# Substitutions in a minibinder against a Nannocystis acyl carrier protein

The binder covered a mostly helical face of an acyl carrier protein from Nannocystis, where exposed leucines, isoleucines and alanines lay among charged residues. All structures and binding outcomes here were predicted by a model, and none was measured.

Target sequence: MKSAAEIRDWMVDYLANNLRIERAAIDPSTRLDDYGMQSILAAAMTRDLQDYVGFELPQNIAARHPTIDALAQALADPSLQT

Starting binder, 84 residues: SSSFERFLRERPAEYLRFLVFLKKRSPREFRRLAREIGLSEDLIRFLEDGADAAEAMLERGESIEDYARDFARRFLERLAREAQ

In silico complex, binder last:
Amino acid sequence: MKSAAEIRDWMVDYLANNLRIERAAIDPSTRLDDYGMQSILAAAMTRDLQDYVGFELPQNIAARHPTIDALAQALADPSLQT
Amino acid sequence: SSSFERFLRERPAEYLRFLVFLKKRSPREFRRLAREIGLSEDLIRFLEDGADAAEAMLERGESIEDYARDFARRFLERLAREAQ
């Protein structure tokens, strides 16, 4: 089971690596759409995140929790692991 | 302008390199994801063509900065037309 901190760090690394920006420039409290996450990048990250956390993600989970911190906290909730 | 528009104007090469990466990983998944977020077939082809061109430039060791800037401008123009 992944912690919120682990999930947050995974998303920060994913964005840094795939967008070629410094980890330090990624603010987990900033809205995900500030990184182009309203597009194919968001869809790709969500699919890869599902593989990382090991359970199927609810549809629209990123839209409901639109920052890295909020999404990480939501995905660390044991009630989502079915 | 939206946060996505600002990202594309400021970091067009980063966006285009990501498209190259995703398409290389799986062309079929690339198209599936593009359809899932509601892009038209014309926009999907536009992205595919841009990714292919950028990949060829990168394989030749060429900078994609100028191309990516033009690509992002053209993509945003098309996206805006379809949103009307």

Initially, binder Phe18, Leu22, Phe30, Leu33 and Ile37 gathered around target Ile40. Binder Arg6, Arg25 and Glu29 formed salt bridges with target Asp34, Asp48 and Arg47, respectively. Substitutions below are always in the binder.

## Variant 1

According to the model, tyrosine in place of Phe7 and arginine in place of Phe21 increased binding over the starting design.

Phe7 had lain against target Leu19, Tyr35 and Gly36. Tyrosine kept only the Leu19 contact but added a hydrogen bond to its backbone. Phe21 had grazed target Asn18, whereas arginine hydrogen-bonded to it, despite nearing the positive target Arg20. Either new bond may have helped, and both substitutions were carried forward.

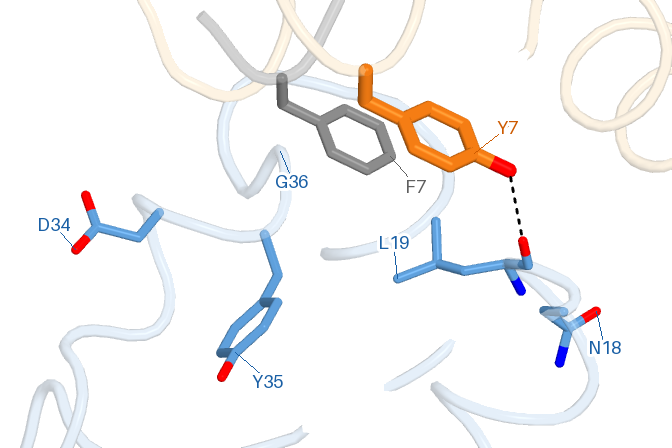
Tyrosine in place of binder Phe7 near target Leu19, Tyr35 and Gly36, with the old side chain gray, the new one orange and target residues blue. Only one of the repeated predictions is pictured each time, with dashes for its possible hydrogen bonds; some don't hold up in repeat predictions, and the text doesn't count them.

## Variant 2

Asparagine in place of Phe18, with valine in place of Ile37, gave a predicted loss in affinity against the best design so far.

The asparagine hydrogen-bonded to the backbone of target Asn18 but lost the ring's contact with target Leu41. The shorter valine left target Ile40 and only brushed target Ser39 and Ala43. Perhaps nothing here compensated for the lost nonpolar contact. Neither was kept.

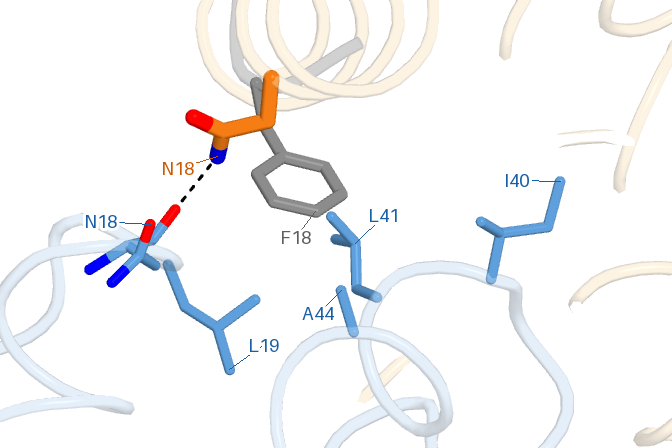
Asparagine in place of binder Phe18 near target Asn18, Leu19 and Leu41.

## Variant 3

With leucine in place of Phe4, tyrosine in place of Glu14, tryptophan in place of Phe18 and proline in place of Arg21, the binder was likely to bind far less avidly than the best design so far.

The model could not place it reliably. Glu14 had formed a salt bridge with target Arg20, which tyrosine cannot do, and proline may have disrupted the binder's second helix. All four were discarded.

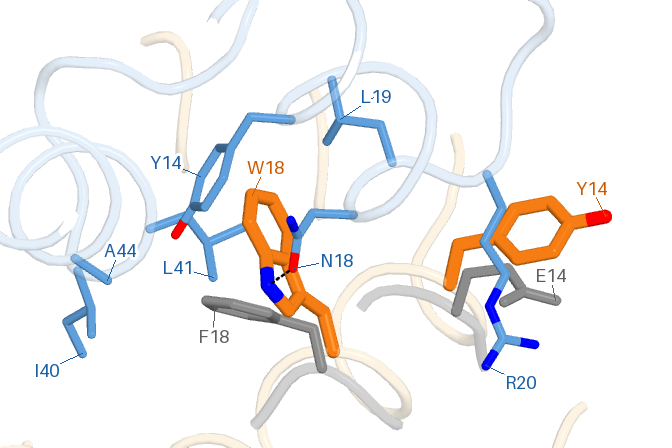
Tryptophan in place of binder Phe18 and tyrosine in place of binder Glu14, near target Asn18, Arg20 and Leu41.

## Variant 4

Lysine in place of Glu14 and valine in place of Ile37 likely made a looser binder than the best design so far.

Lysine traded the salt bridge with target Arg20 for a hydrogen bond to its backbone. The binder shifted, and its residues 22, 30 and 37 all lost target Ile40. Uncovering that hydrophobic side chain plausibly explained the result, and the pair was dropped.

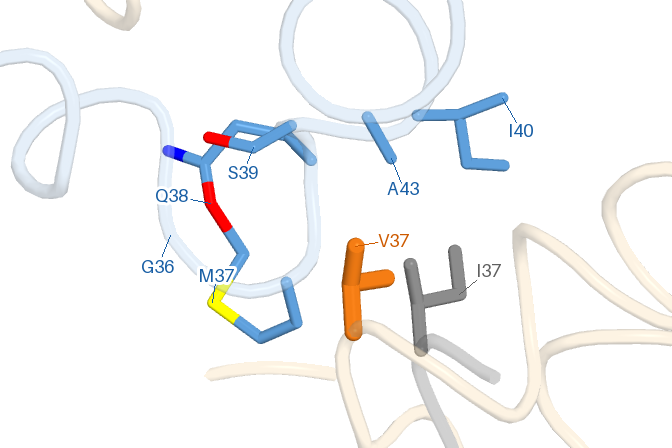
Valine in place of binder Ile37 near target Ser39 and Ile40.

## Variant 5

Lysine in place of Arg11, aspartate in place of Tyr15, and phenylalanine in place of both Leu22 and Ala34 presumably left binding far inferior to the best design so far.

No dependable complex emerged. Binder residues 15, 22 and 34 had all been near target Ile40, so a charge and two bulky rings may have suited that patch poorly. None was retained.

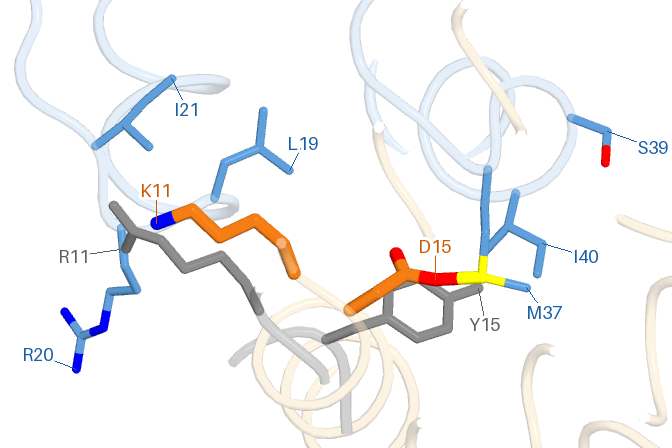
Lysine in place of binder Arg11 and aspartate in place of binder Tyr15, near target Arg20, Ser39 and Ile40.

## Variant 6

In the model, aspartate in place of Tyr7 and isoleucine in place of Leu22 decreased binding relative to the best design so far.

The binder moved. Aspartate lost both the packing and the hydrogen bond with target Leu19. Isoleucine, branching closer to the backbone, lost target Ile40 and scarcely reached target Ala44. Both apparently lacked the reach of the originals and were set aside.

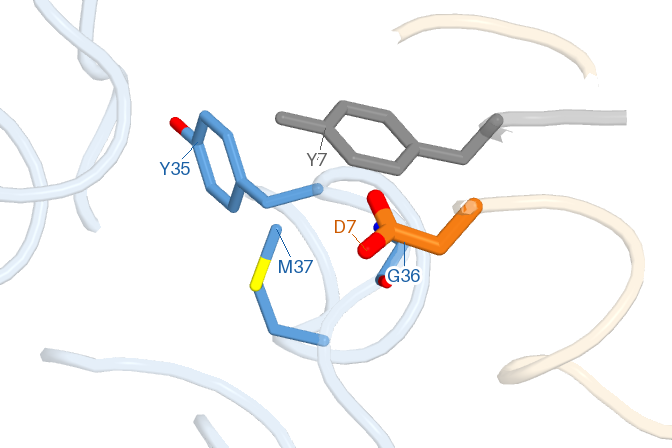
Aspartate in place of binder Tyr7 near target Tyr35 and Gly36, with the old binder overlaid on the new pose.

## Variant 7

Aspartate in place of Ser3, lysine in place of Arg11, isoleucine in place of Arg21 and valine in place of Arg32 brought a computed loss in affinity against the best design so far.

Aspartate put a negative charge beside target Asp34, while binder positions 11 and 21 lost hydrogen bonds to the Arg20 backbone and Asn18 of the target. These costs may have outweighed relieving repulsion at target Arg47, which gained a salt bridge with binder Glu36. The set was not kept.

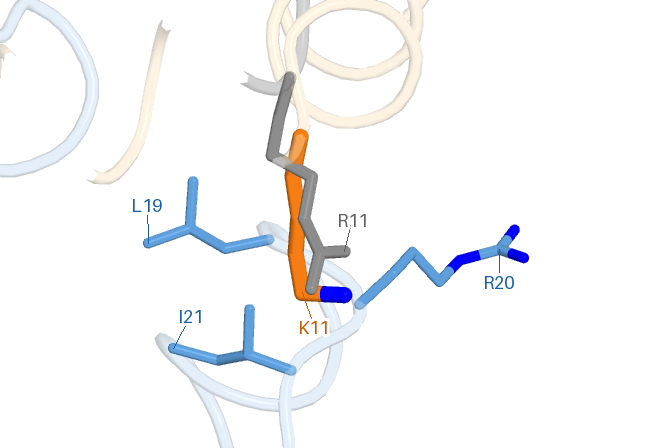
Lysine in place of binder Arg11 near target Arg20 and Ile21.

## Variant 8

With asparagine in place of Phe18 and tyrosine in place of Leu39, the binder was likely to bind far more avidly than the best design so far.

Binder Leu39, in a loop, had made no lasting contact. Tyrosine hydrogen-bonded to target Ser39 and rested against target Ile40, suiting a spot both polar and greasy. In a shifted pose, the asparagine met target Leu19 and Leu41, and binder Tyr7 left target Leu19 for Tyr35. Since the same asparagine had accompanied a loss in variant 2, Tyr39 was the likelier cause, though it was never tried alone. Both were carried forward.

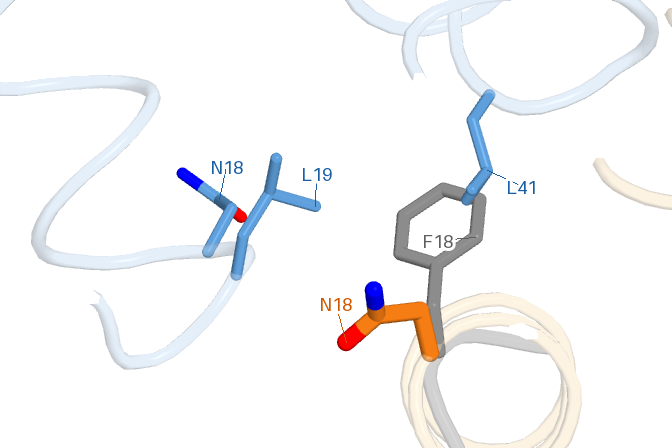
Asparagine in place of binder Phe18 near target Leu19 and Leu41, with the old binder overlaid on the new pose.

## Variant 9

Phenylalanine in place of both Tyr7 and Tyr15, lysine in place of Arg21 and serine in place of Glu36 likely made a much looser binder than the best design so far.

Serine lost the hydrogen bond to target Gln59, and lysine only skimmed target Asn18. Phe7 turned toward target Leu19, while Phe15 stayed on target Leu41. Binder Tyr39 also lost its bond to target Ser39, so fewer polar anchors may have been responsible. All four were dropped.

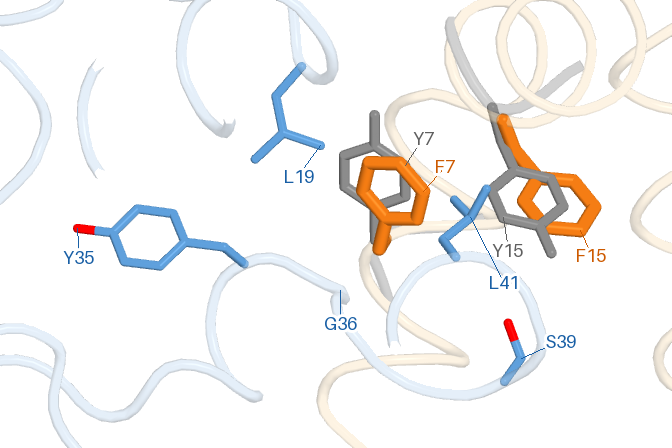
Phenylalanine in place of binder Tyr7 and Tyr15 near target Leu19, Gly36 and Leu41, with the old binder overlaid on the new pose.

## Variant 10

Alanine in place of Ser3 and glutamate in place of Arg25 presumably made binding far inferior to the best design so far.

The binder's placement became uncertain. Ser3 had touched target Asp33, and Arg25 had formed a salt bridge with target Asp48. Turning that attraction into repulsion seemed the likelier cause. Neither was kept.

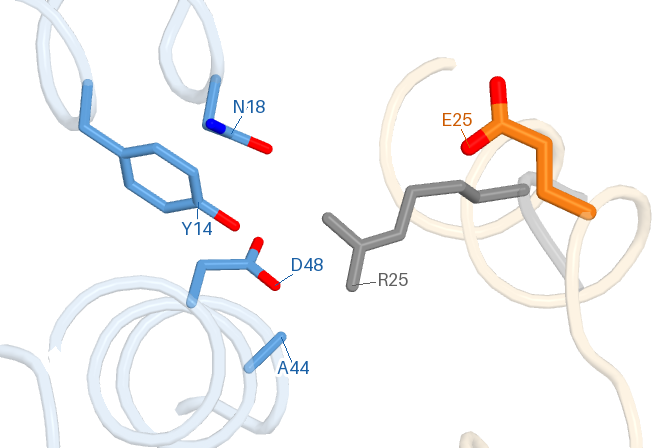
Glutamate in place of binder Arg25 near target Asp48.

## Variant 11

According to the model, proline in place of Ser3, valine in place of Leu19, phenylalanine in place of Arg21 and glutamine in place of Arg25 sharply decreased binding relative to the best design so far.

No trustworthy pose was found. Neutral glutamine could not form the salt bridge to target Asp48, again suggesting a need for positive charge, though the other substitutions may have contributed. All were discarded.

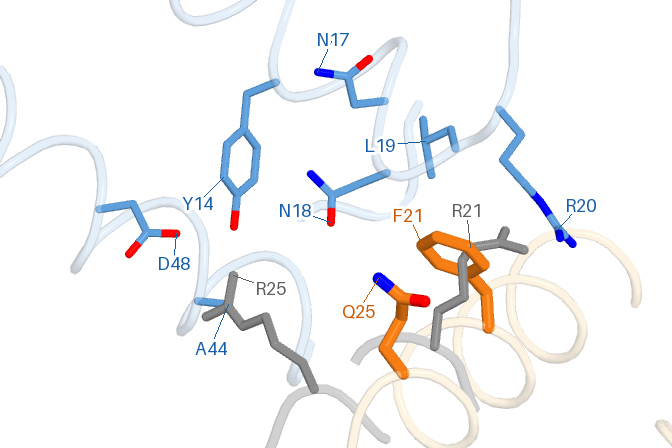
Phenylalanine in place of binder Arg21 and glutamine in place of binder Arg25, near target Arg20 and Asp48.

## Variant 12

Glutamate in place of Asn18, isoleucine in place of Glu29, tryptophan in place of Glu36 and leucine in place of Phe75 gave a large predicted loss in affinity against the best design so far.

The complex was too uncertain to interpret. A charge between target Leu19 and Leu41 may have been costly, as may a bulky ring where Glu36 had hydrogen-bonded to target Gln59. None was retained.

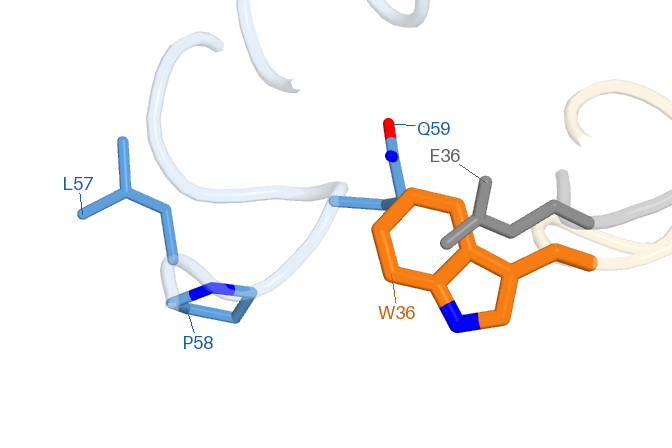
Tryptophan in place of binder Glu36 near target Gln59, with the variant overlaid on the earlier design's pose.

## Variant 13

With phenylalanine in place of Tyr7, tyrosine in place of Leu22, glutamate in place of Ala34 and serine in place of Tyr39, the binder was likely to bind far less avidly than the best design so far.

The model settled on no convincing arrangement. Binder residues 22, 34 and 39 had all touched target Ile40, and adding bulk, introducing charge and removing a ring there could each have hurt. These substitutions were dropped.

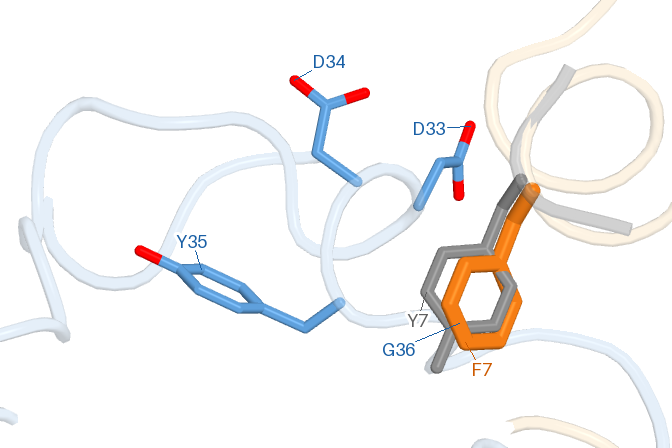
Phenylalanine in place of binder Tyr7 near target Asp34, Tyr35 and Gly36, with the variant overlaid on the earlier design's pose.

## Variant 14

Lysine in place of Glu14, serine in place of Ala34, valine in place of Ile37 and isoleucine in place of Ala51 likely made a tighter binder than the best design so far.

Glu14 had only grazed target Leu19, whereas lysine hydrogen-bonded to the backbone of target Leu19 and Arg20. Binder Phe4 gained a backbone hydrogen bond to target Gln38. Valine held target Ile40, serine eased away from it, and position 51 remained off the interface. The lysine and valine had fared worse in variant 4, so their effect probably depended on the pose and accompanying substitutions. All four were carried forward.

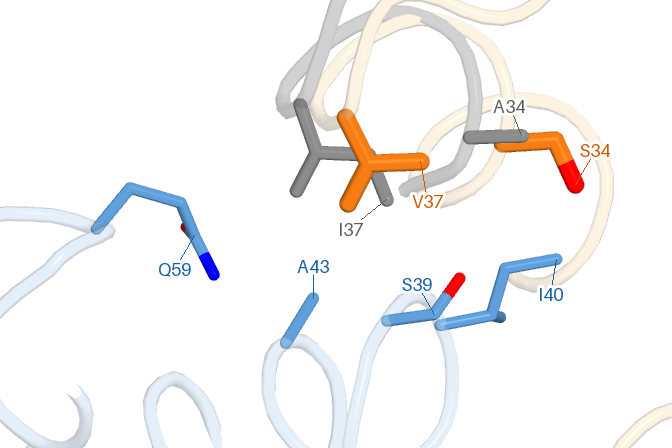
Valine in place of binder Ile37 and serine in place of binder Ala34, near target Ser39 and Ile40.

## Variant 15

Arginine in place of Tyr7, tyrosine in place of Phe30, glutamine in place of Arg32 and serine in place of Val37 presumably left binding far inferior to the best design so far.

No reliable pose resulted. Phe30 and Val37 had covered target Ile40, where hydroxyl groups may have been unwelcome, and arginine removed the ring lying along target Asp34, Tyr35 and Gly36. None was kept.

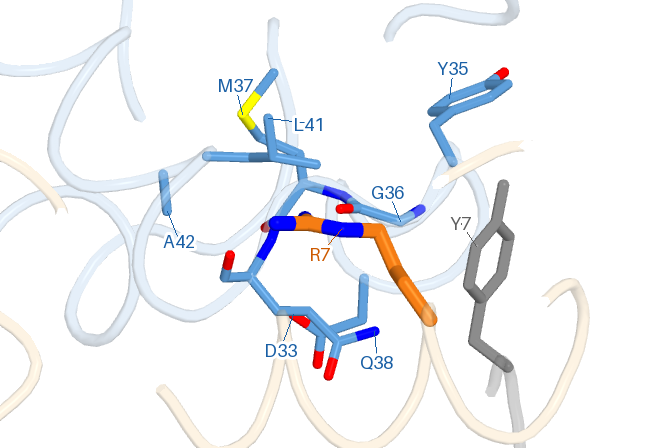
Arginine in place of binder Tyr7 near target Tyr35 and Gly36, with the variant overlaid on the earlier design's pose.

## Variant 16

In the model, serine in place of Phe4 and aspartate in place of Glu29 left binding about level with the best design so far.

Serine lost the ring's contacts with target Gln38 and Ser39 but kept the backbone hydrogen bond, and binder Tyr15 reached target Gln38, perhaps compensating. Neither acid at position 29 held a contact. The pair was not adopted.

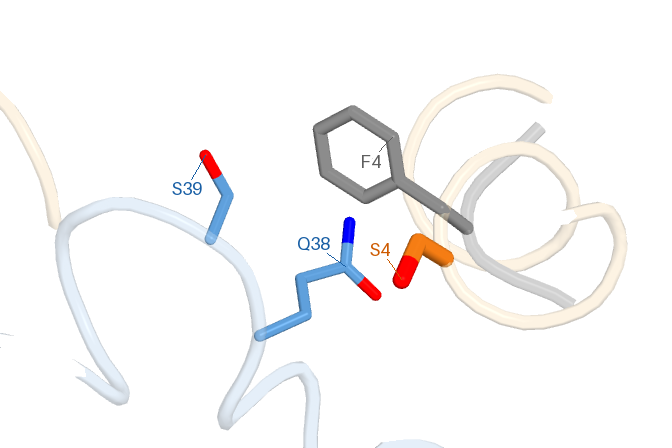
Serine in place of binder Phe4 near target Gln38 and Ser39.

## The final design and the target's preferences

Variant 14 was the best overall, with a confidently modelled interface and predicted binding far above that of the starting design.

Final sequence: SSSFERYLRERPAKYLRNLVRLKKRSPREFRRLSREVGYSEDLIRFLEDGIDAAEAMLERGESIEDYARDFARRFLERLAREAQ

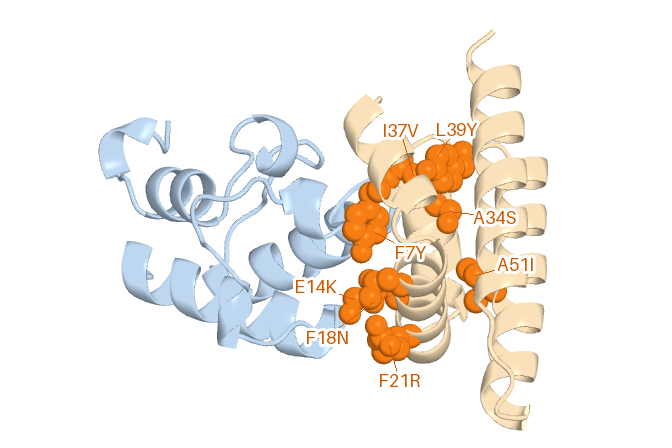
The final complex, with the target pale blue, the binder pale orange and side chains that differ from the start as orange spheres.

The predictions favored nonpolar cover for target Ile40, Leu41, Ala43 and Ala44, supplied chiefly by binder Leu22, Phe30, Leu33 and Val37, with Tyr15 alongside. They also favored a tyrosine at binder position 39, able to touch target Ile40 while hydrogen-bonding to target Ser39, and another at position 7, along target Tyr35 and Gly36.

Around this core, the best design set binder Arg25 against target Asp48, binder Arg6 against target Asp34, and binder Lys14 against the backbone of target Leu19 and Arg20. Neutral asparagine served at binder position 18, and the ring at position 4 appeared dispensable.

The predictions disfavored acids facing the target's aspartates, loss of the positive charge at binder position 25, and charge or extra bulk at positions 22 and 34 beside target Ile40. Because every variant combined substitutions, these preferences remained inferences, and some depended on the pose.